Q: What is the target, and where is its site?

A: It is a bacterial lysine-acyltransferase that activates RTX toxins. The site is mostly helical, with contributions from loops and a strand.

Q: Here is the target sequence: MLPAIESNQYVLLKRDGFPIAFCSWANLNLENEIKYLDDVASLVADDWTSGDRRWFIDWIAPFGDSDALYKHMRDNFPNELFRAIRVDPDSRVGKISEFHGGKIDKKLASKIFQQYHFELMSELKNKQNFKFSLVNS

The starting binder is this nanobody, numbered sequentially like the target: DVQLQESGGGLVQAGGSLRLSCAASGSVLSLIFMGWWRQAPGKEREFVARINKFGFSILADSVKGRFTISIDSAENTLALQMNRLKPEDTAVYYCFALGSDEYWGQGTQVTVSS

Predicted complex (target, then binder):
């Protein structure tokens, strides 16, 4: 949370002046993306502004307002793309969800995410320590 | 709409260098990535490098340390500096861009002789 505030890479959603949802994101280079995918607790503050590969870090909607946060992000970040990681605690398999803003065509978003995935897999071809899969959001 | 025009291809001896250029025109402010793919005879297209509008770049493992990708945003010109060229680098090199759509140039031949 503190790195998000320092980089101004967060949204705090309010209803009638009261906080109802929060998200934060990091802008990673490829090296830091690999580090994050290997260990979701590994990022340090300087990593959050290292590149262009954008990842949601926090997504908190304790009163059931996740859909409102999602709509807010689509409307207010209309030309942006994000990914998120979910880790199944039983299998320890990470799953990747994809988000794109409301003005990005779905086919274009898919091609950009495919390019990111291609880059990641090419760099990871010699790594043996983790598994992950692409998940449609 | 975006149009891409490659230049700078040619014949070079192994160990030599070439600089490819790709001029982009049209709706260039919408572009997210520009880059290079290549295709050798009888093979599928192979990714070479891409750069985004902020200067962050990725190069394929086969060309890391030998090729450099850059963009001159004032002239909307993408460049690929190719050093220590090998016969395996022989291919048609295609400029590509991703923005509102996927755009490709016509290709420029690079031939690296032993």
């Amino acid at each position: 949370m503190l790195p998000a505030i320092e980089s101004n890479q967060y949204v705090l959603l309010k209803r009638d002046g009261f906080p109802i949802a929060f998200c934060s994101w990091a802008n990673l280079n490829l090296e830091n993306e690999i580090k994050y995918l290997d260990d979701v607790a590994s990022l340090v503050a300087d990593d959050w502004t290292s590149g262009d590969r954008r990842w949601f870090i926090d997504w908190i909607a304790p009163f059931g307002d996740s859909d409102a946060l999602y709509k807010h992000m689509r409307d207010n970040f209309p030309n942006e793309l994000f990914r998120a990681i979910r880790v199944d605690p039983d299998s320890r398999v990470g799953k990747i969800s994809e988000f794109h803003g409301g003005k990005i065509d779905k086919k274009l978003a898919s091609k950009i995410f495919q390019q990111y995935h291609f880059e990641l897999m090419s760099e990871l071809k010699n790594k043996q320590n983790f598994k992950f899969s692409l998940v449609n959001s | 709409d975006v149009q891409l025009q490659e230049s700078g291809g040619g014949l070079v001896q192994a160990g030599g260098s070439l600089r490819l250029s790709c001029a982009a025109s049209g709706s260039v402010l919408s572009l997210i990535f520009m880059g290079w793919w290549r295709q050798a005879p009888g093979k599928e297209r192979e990714f070479v490098a891409r750069i985004n509008k902020f200067g962050f770049s990725i190069l394929a493992d086969s060309v890391k340390g030998r090729f450099t990708i850059s963009i001159d945003s004032a002239e909307n010109t993408l460049a690929l500096q190719m050093n220590r060229l090998k016969p395996e680098d022989t291919a048609v090199y295609y400029c590509f861009a991703l923005g509102s759509d996927e755009y490709w140039g016509q290709g420029t031949q690079v031939t690296v002789s032993s």

How are the candidates judged?

A: Every structure and effect on binding here comes from computation, not experiment. Each candidate is built on and compared with the reference, the best design so far. Initially that is the starting nanobody, which has no reliable predicted pose.

Q: Is the candidate with I32Y in CDR1 and S100I in CDR3 a weaker or stronger partner for the target?

A: Much stronger, by prediction, and it becomes the reference. A defined pose emerges, with binder Tyr32 against target Leu81 and Ile112, and binder Ile100 grazing target Leu108 and Lys111. The aromatic ring plausibly suits that hydrophobic patch, but neither edit can be credited alone.

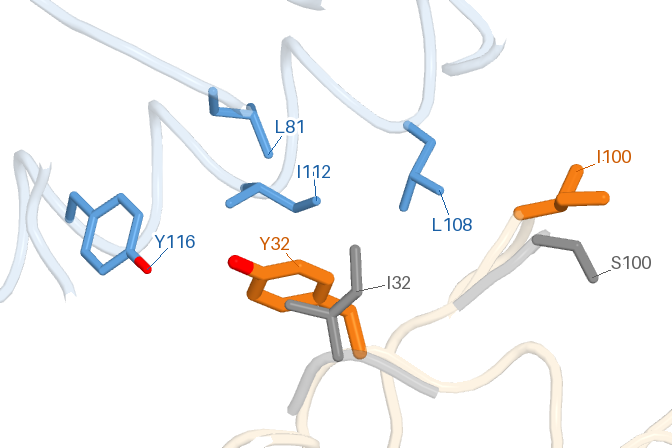
I32Y and S100I, with old side chains in gray, new ones in orange, and target Leu81, Leu108, Ile112 and Tyr116 in blue. Throughout, dashed lines are the polar contacts of just the one model drawn; the discussion ignores those that don't recur across predictions.

Q: How would you classify the effect of R50N, in CDR2, on affinity: enhancing, neutral or detrimental?

A: Severely detrimental, as modelled. Binder Arg50 forms a salt bridge with target Glu119, despite lying near the target's positive Arg53. With asparagine, the binder cannot be placed reliably. A short, neutral amide presumably cannot replace that charge pairing.

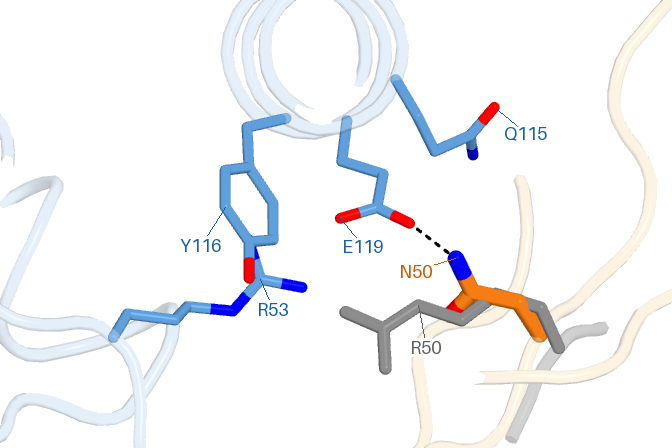
R50N beside target Arg53, Gln115, Tyr116 and Glu119.

Q: Is the binder improved by Y32K?

A: It appears not; predicted binding worsens sharply. Binder Tyr32 rests on target Leu81 and Ile112, whereas the lysine candidate has no dependable pose. A flexible, charged side chain seems a poor substitute for a ring on this nonpolar surface.

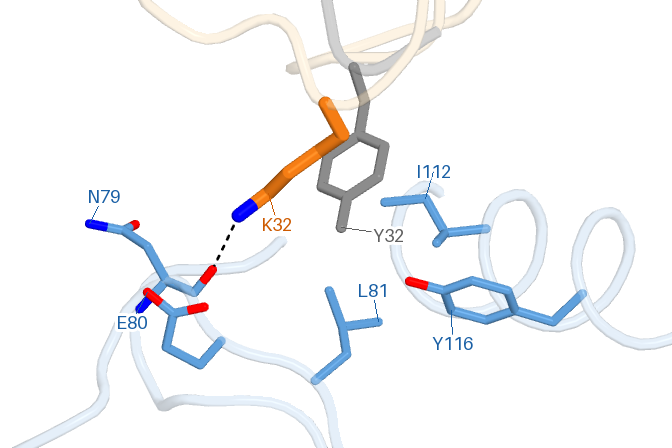
Y32K with target Asn79, Glu80, Leu81, Ile112 and Tyr116.

Q: Does Y32R, together with F56S in CDR2, make a weaker or stronger partner?

A: Far weaker, the prediction suggests. Binder Arg32 leaves target Leu81 and Ile112 to meet Ile104 and hydrogen-bond to the backbone of Asn79. Binder Phe56 covers target Gly51 and Asp52, but serine only brushes Asp52. Binder Leu98 also loses target Lys111 and Ile112. New contacts, including a salt bridge from binder Arg50 to target Asp52, apparently cannot repay the lost packing, and either edit could be responsible.

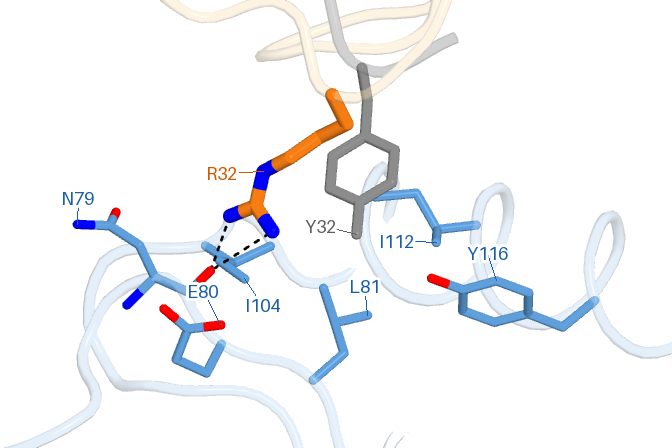
Y32R among target Asn79, Leu81, Ile104 and Ile112.

Q: Is F33Y, in CDR1, enhancing, neutral or detrimental?

A: Strongly detrimental to computed affinity. Binder Phe33 lies against target Ile112, Gln115 and Tyr116, while tyrosine keeps only Gln115. Binder Leu98 loses target Ile112 too, although binder Glu102 gains a salt bridge to target Lys111. There may be too little room for a hydroxyl at the ring's tip.

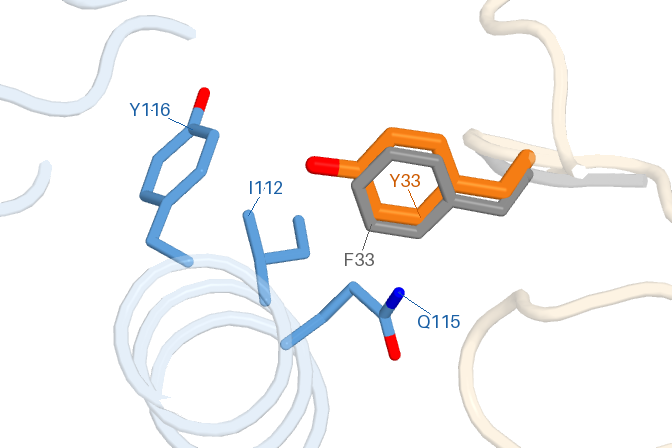
F33Y beside target Ile112, Gln115 and Tyr116.

Q: Does E102L, in CDR3, improve the binder?

A: It appears not; modelled binding is much worse. Binder Glu102 sits against target Lys111, which leucine scarcely reaches. Removing a negative charge beside that lysine is the likely cost.

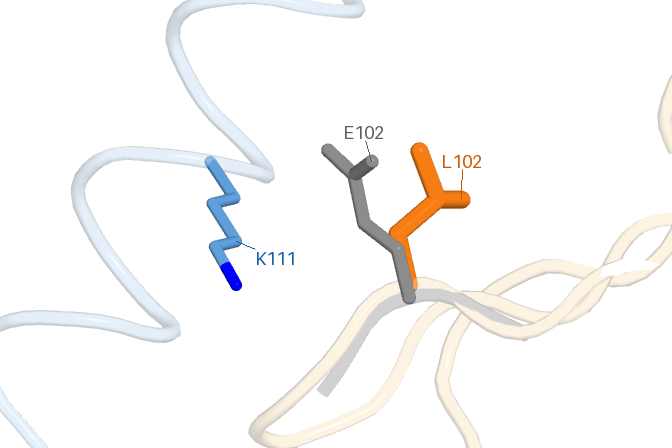
E102L next to target Lys111.

Q: Is the F33S candidate a weaker or stronger partner?

A: Stronger, it appears from the prediction, so Ser33 joins the reference. It trades the ring's packing for a hydrogen bond to target Gln115. Binder Leu98 exchanges target Ile112 for Gln115, binder Ile100 gains target Asp105 and Lys107, and binder Tyr32 loses target Leu81. A small polar residue may let the neighbouring loops settle differently, which bulky tyrosine would not allow despite also having a hydroxyl.

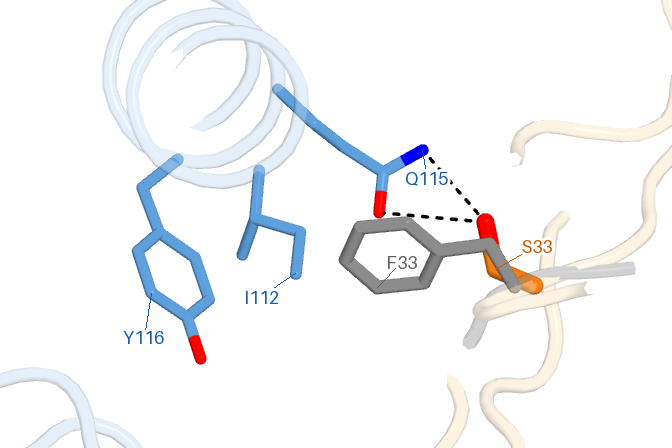
F33S with target Ile112, Gln115 and Tyr116.

Q: How would you classify I58D, in CDR2?

A: Enhancing, as computed, and it is carried forward. Binder Ile58 contacts target Leu30 and Glu119. Aspartate stays against Leu30, hydrogen-bonds to its backbone and forms a salt bridge with target Arg53. In the binder's framework, Trp37 gains target Glu119 and Ser122, and Glu44 pairs with target Lys125. These gains seem to outweigh the nearby negative charges of target Asp52 and Glu119, and the loss of binder Tyr32's hydrogen bond to target Tyr116 and binder Phe47's contact with target Phe118.

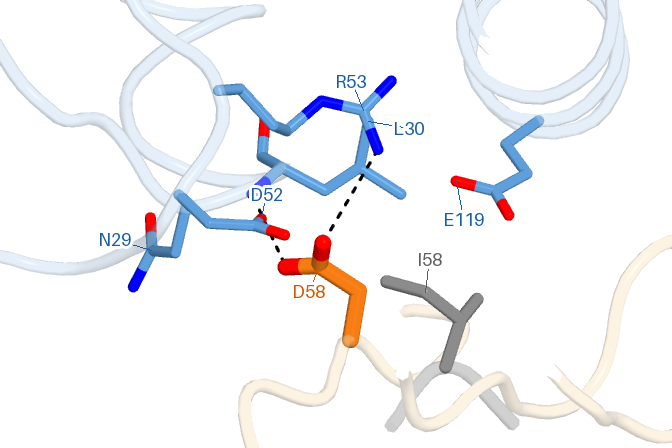
I58D among target Leu30, Asp52, Arg53 and Glu119.

Q: Is the binder improved by Y32K combined with D58E?

A: It appears not; expected binding falls steeply, and no pose is trustworthy. The edits alter the residues facing target Ile112 and target Leu30 and Arg53, respectively. Since Y32K is already damaging alone in an earlier reference, this says little about glutamate at binder position 58.

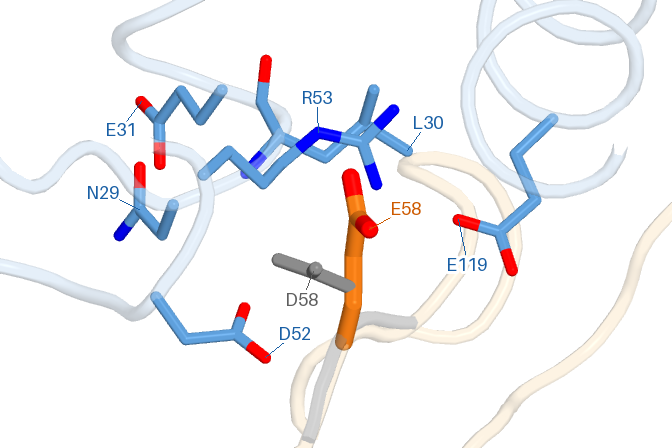
D58E laid onto the reference's pose, with target Leu30, Asp52, Arg53 and Glu119.

Q: With F56Y in CDR2 and L98Y in CDR3, is the partner weaker or stronger?

A: Much weaker in the prediction, with no settled placement. In the reference, binder Phe56 covers target Gly51 and Asp52, and binder Leu98 now nestles among target Lys111, Ile112 and Gln115. Tyrosine might crowd either spot, but the two effects cannot be separated.

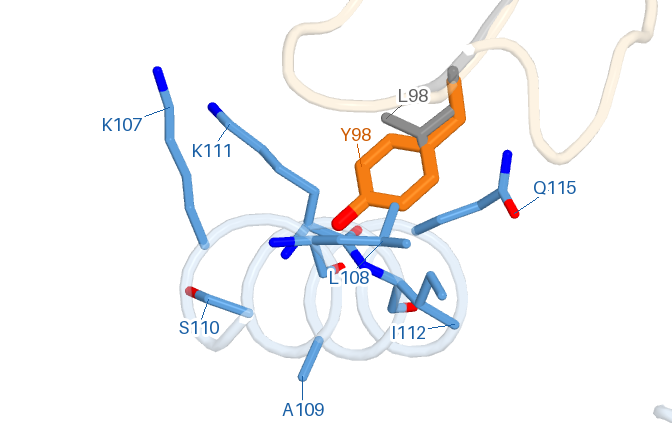
L98Y laid onto the reference's pose, with target Leu108, Lys111, Ile112 and Gln115.

Q: Are L59N in CDR2 and D101A in CDR3 jointly enhancing, neutral or detrimental?

A: Highly detrimental, as modelled, and the pose becomes uncertain. Binder Leu59 only skims target Leu30, whereas binder Asp101 has a salt bridge to target Lys107. Losing that bridge is a plausible cause, though neither edit is tried alone.

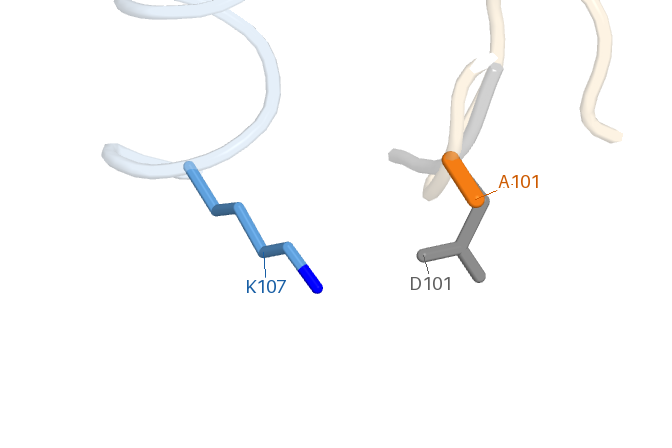
D101A laid onto the reference's pose, beside target Lys107.

Q: Does L98S improve the binder?

A: It appears not; predicted binding is far worse, with no convincing pose. Serine is probably too small and polar to fill leucine's place against target Lys111, Ile112 and Gln115. Even lysine and glutamine have carbon stems that offer a surface for hydrophobic packing.

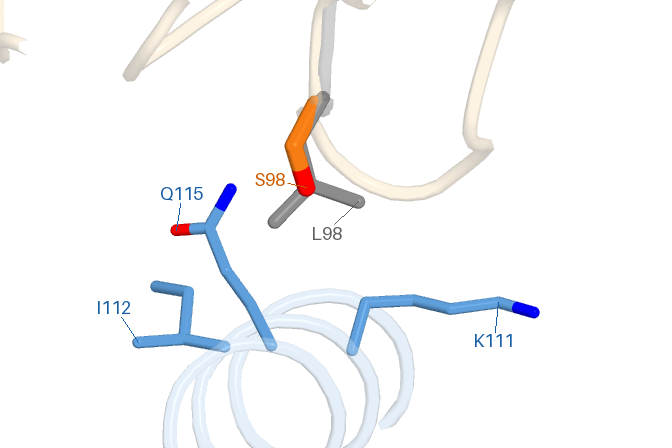
L98S laid onto the reference's pose, with target Lys111, Ile112 and Gln115.

Q: Does G99A, in CDR3, give a weaker or stronger partner?

A: Apparently neither, by prediction, so the reference keeps Gly99. Glycine lightly touches target Leu108 and Lys111, and alanine only Leu108, while binder Leu98 loses target Gln115. This marginal position seems to tolerate a methyl group without profiting from it.

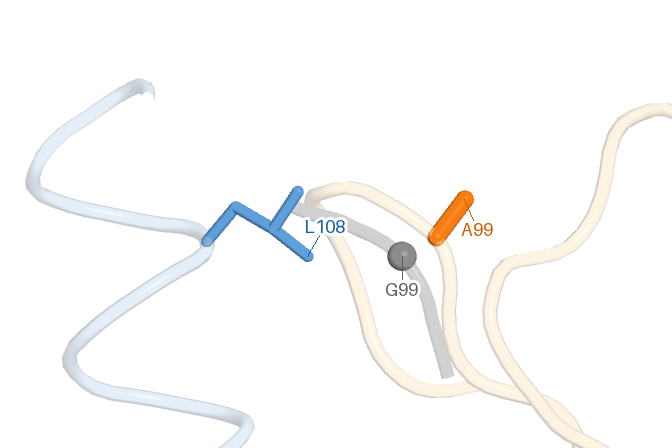
G99A next to target Leu108.

Q: How would you classify D58N?

A: Detrimental to modelled affinity. Asparagine keeps the hydrogen bond to the target's Leu30 backbone and hydrogen-bonds to target Asp52 and Arg53, but cannot form aspartate's salt bridge. Binder Asp101 also loses its bridge to target Lys107, while binder Arg50 gains one to target Asp52. With the shape nearly unchanged, the charge seems to matter.

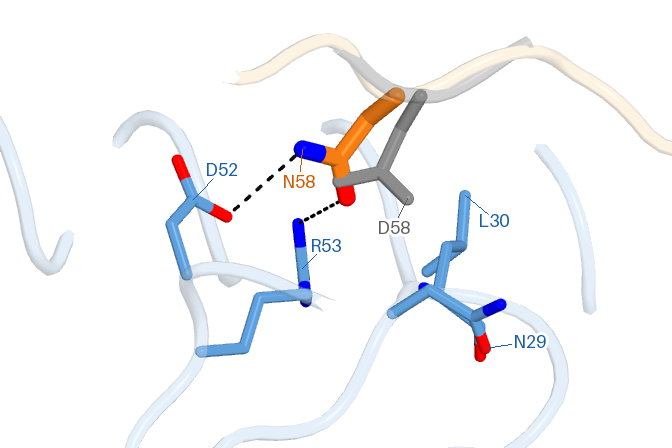
D58N among target Asn29, Leu30, Asp52 and Arg53.

Q: Is the binder improved by D58W?

A: It appears not; computed binding worsens greatly. Tryptophan lies on target Phe118, Glu119 and Ser122, giving up aspartate's links to Leu30 and Arg53. Binder Trp37 loses target Glu119 and Ser122, and binder Glu44 loses target Lys125. The large ring seems to gain its packing at the expense of these framework contacts.

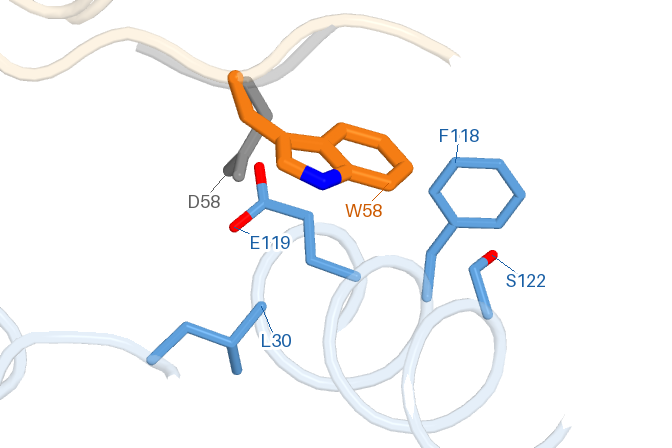
D58W, with the old binder laid onto the new pose, near target Leu30, Phe118, Glu119 and Ser122.

Q: Is the I100H candidate a weaker or stronger partner?

A: Far weaker, as predicted. Binder Ile100 leans on target Lys107, whereas histidine merely grazes target Leu108, and the salt bridge from binder Glu44 to target Lys125 disappears. An aliphatic side chain may suit the stem of Lys107 better than a polar ring does.

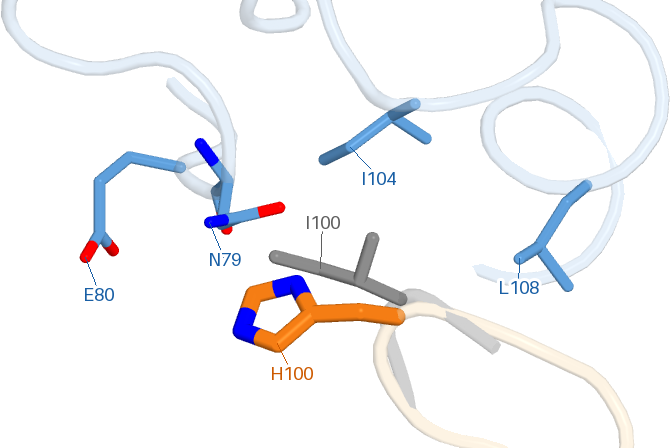
I100H, with the old binder laid onto the new pose, near target Asn79, Glu80, Ile104 and Leu108.

Q: Is L98I enhancing, neutral or detrimental?

A: Neutral, as computed, and the reference retains Leu98. Both isomers fit against target Lys111, Ile112 and Gln115, suggesting that size and hydrophobicity matter more here than branching.

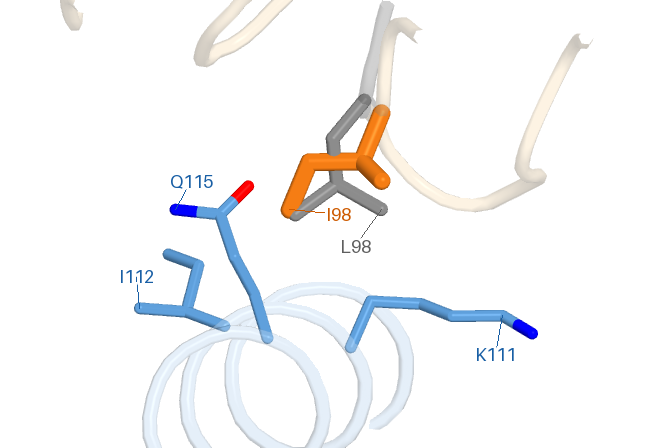
L98I beside target Lys111, Ile112 and Gln115.

Q: Does I100R improve the binder?

A: It appears not; expected binding is much worse. Arginine exchanges isoleucine's packing on target Lys107 for a salt bridge with target Glu80. A positive side chain may be unwelcome along this lysine-bearing helix, and a new ion pair elsewhere does not seem to compensate.

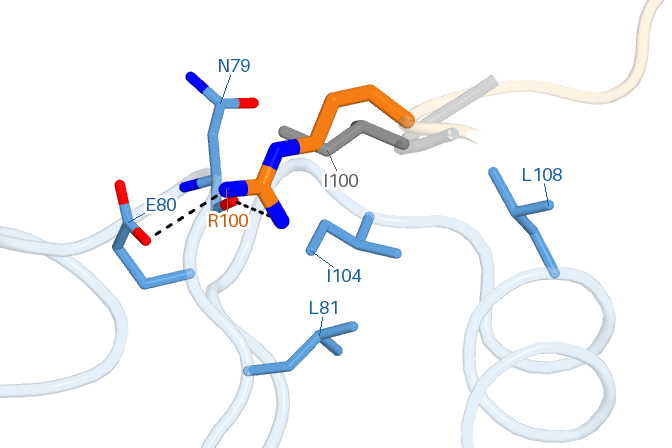
I100R, with the old binder laid onto the new pose, near target Glu80, Leu81, Ile104 and Leu108.

Q: Which design comes out best overall?

A: The one carrying I32Y, F33S, I58D and S100I. It has a confidently modelled interface and is predicted to bind far better than the start. Its sequence is: DVQLQESGGGLVQAGGSLRLSCAASGSVLSLYSMGWWRQAPGKEREFVARINKFGFSDLADSVKGRFTISIDSAENTLALQMNRLKPEDTAVYYCFALGIDEYWGQGTQVTVSS

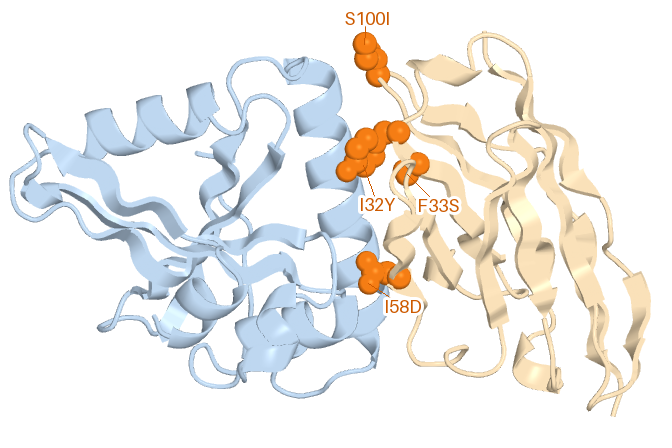
The whole final complex, with the target in pale blue, the binder in pale orange and the side chains that differ from the start as orange spheres.

Q: What does this target want from a binder?

A: Along the target helix bearing Lys107, Lys111, Ile112 and Gln115, the predictions favor tyrosine at binder position 32, a small hydrogen-bonding serine at 33, leucine or isoleucine at 98, and isoleucine at 100.

They also favor complementary charges: binder Arg50 with target Glu119, binder Asp58 with target Arg53, and binder Glu102 with target Lys111. Binder Asp101 against target Lys107 and binder Phe56 over target Gly51 and Asp52 look worth keeping, though the evidence comes from paired edits. The binder's framework adds modelled contacts, including those of Trp37, Glu44 and Phe47, which no edit tests directly.

The predictions disfavor positive charge at binder positions 32 and 100, histidine at 100, tyrosine at 33, a bulky ring at 58, a small polar residue at 98, and removal of the charges at 50, 58 and 102.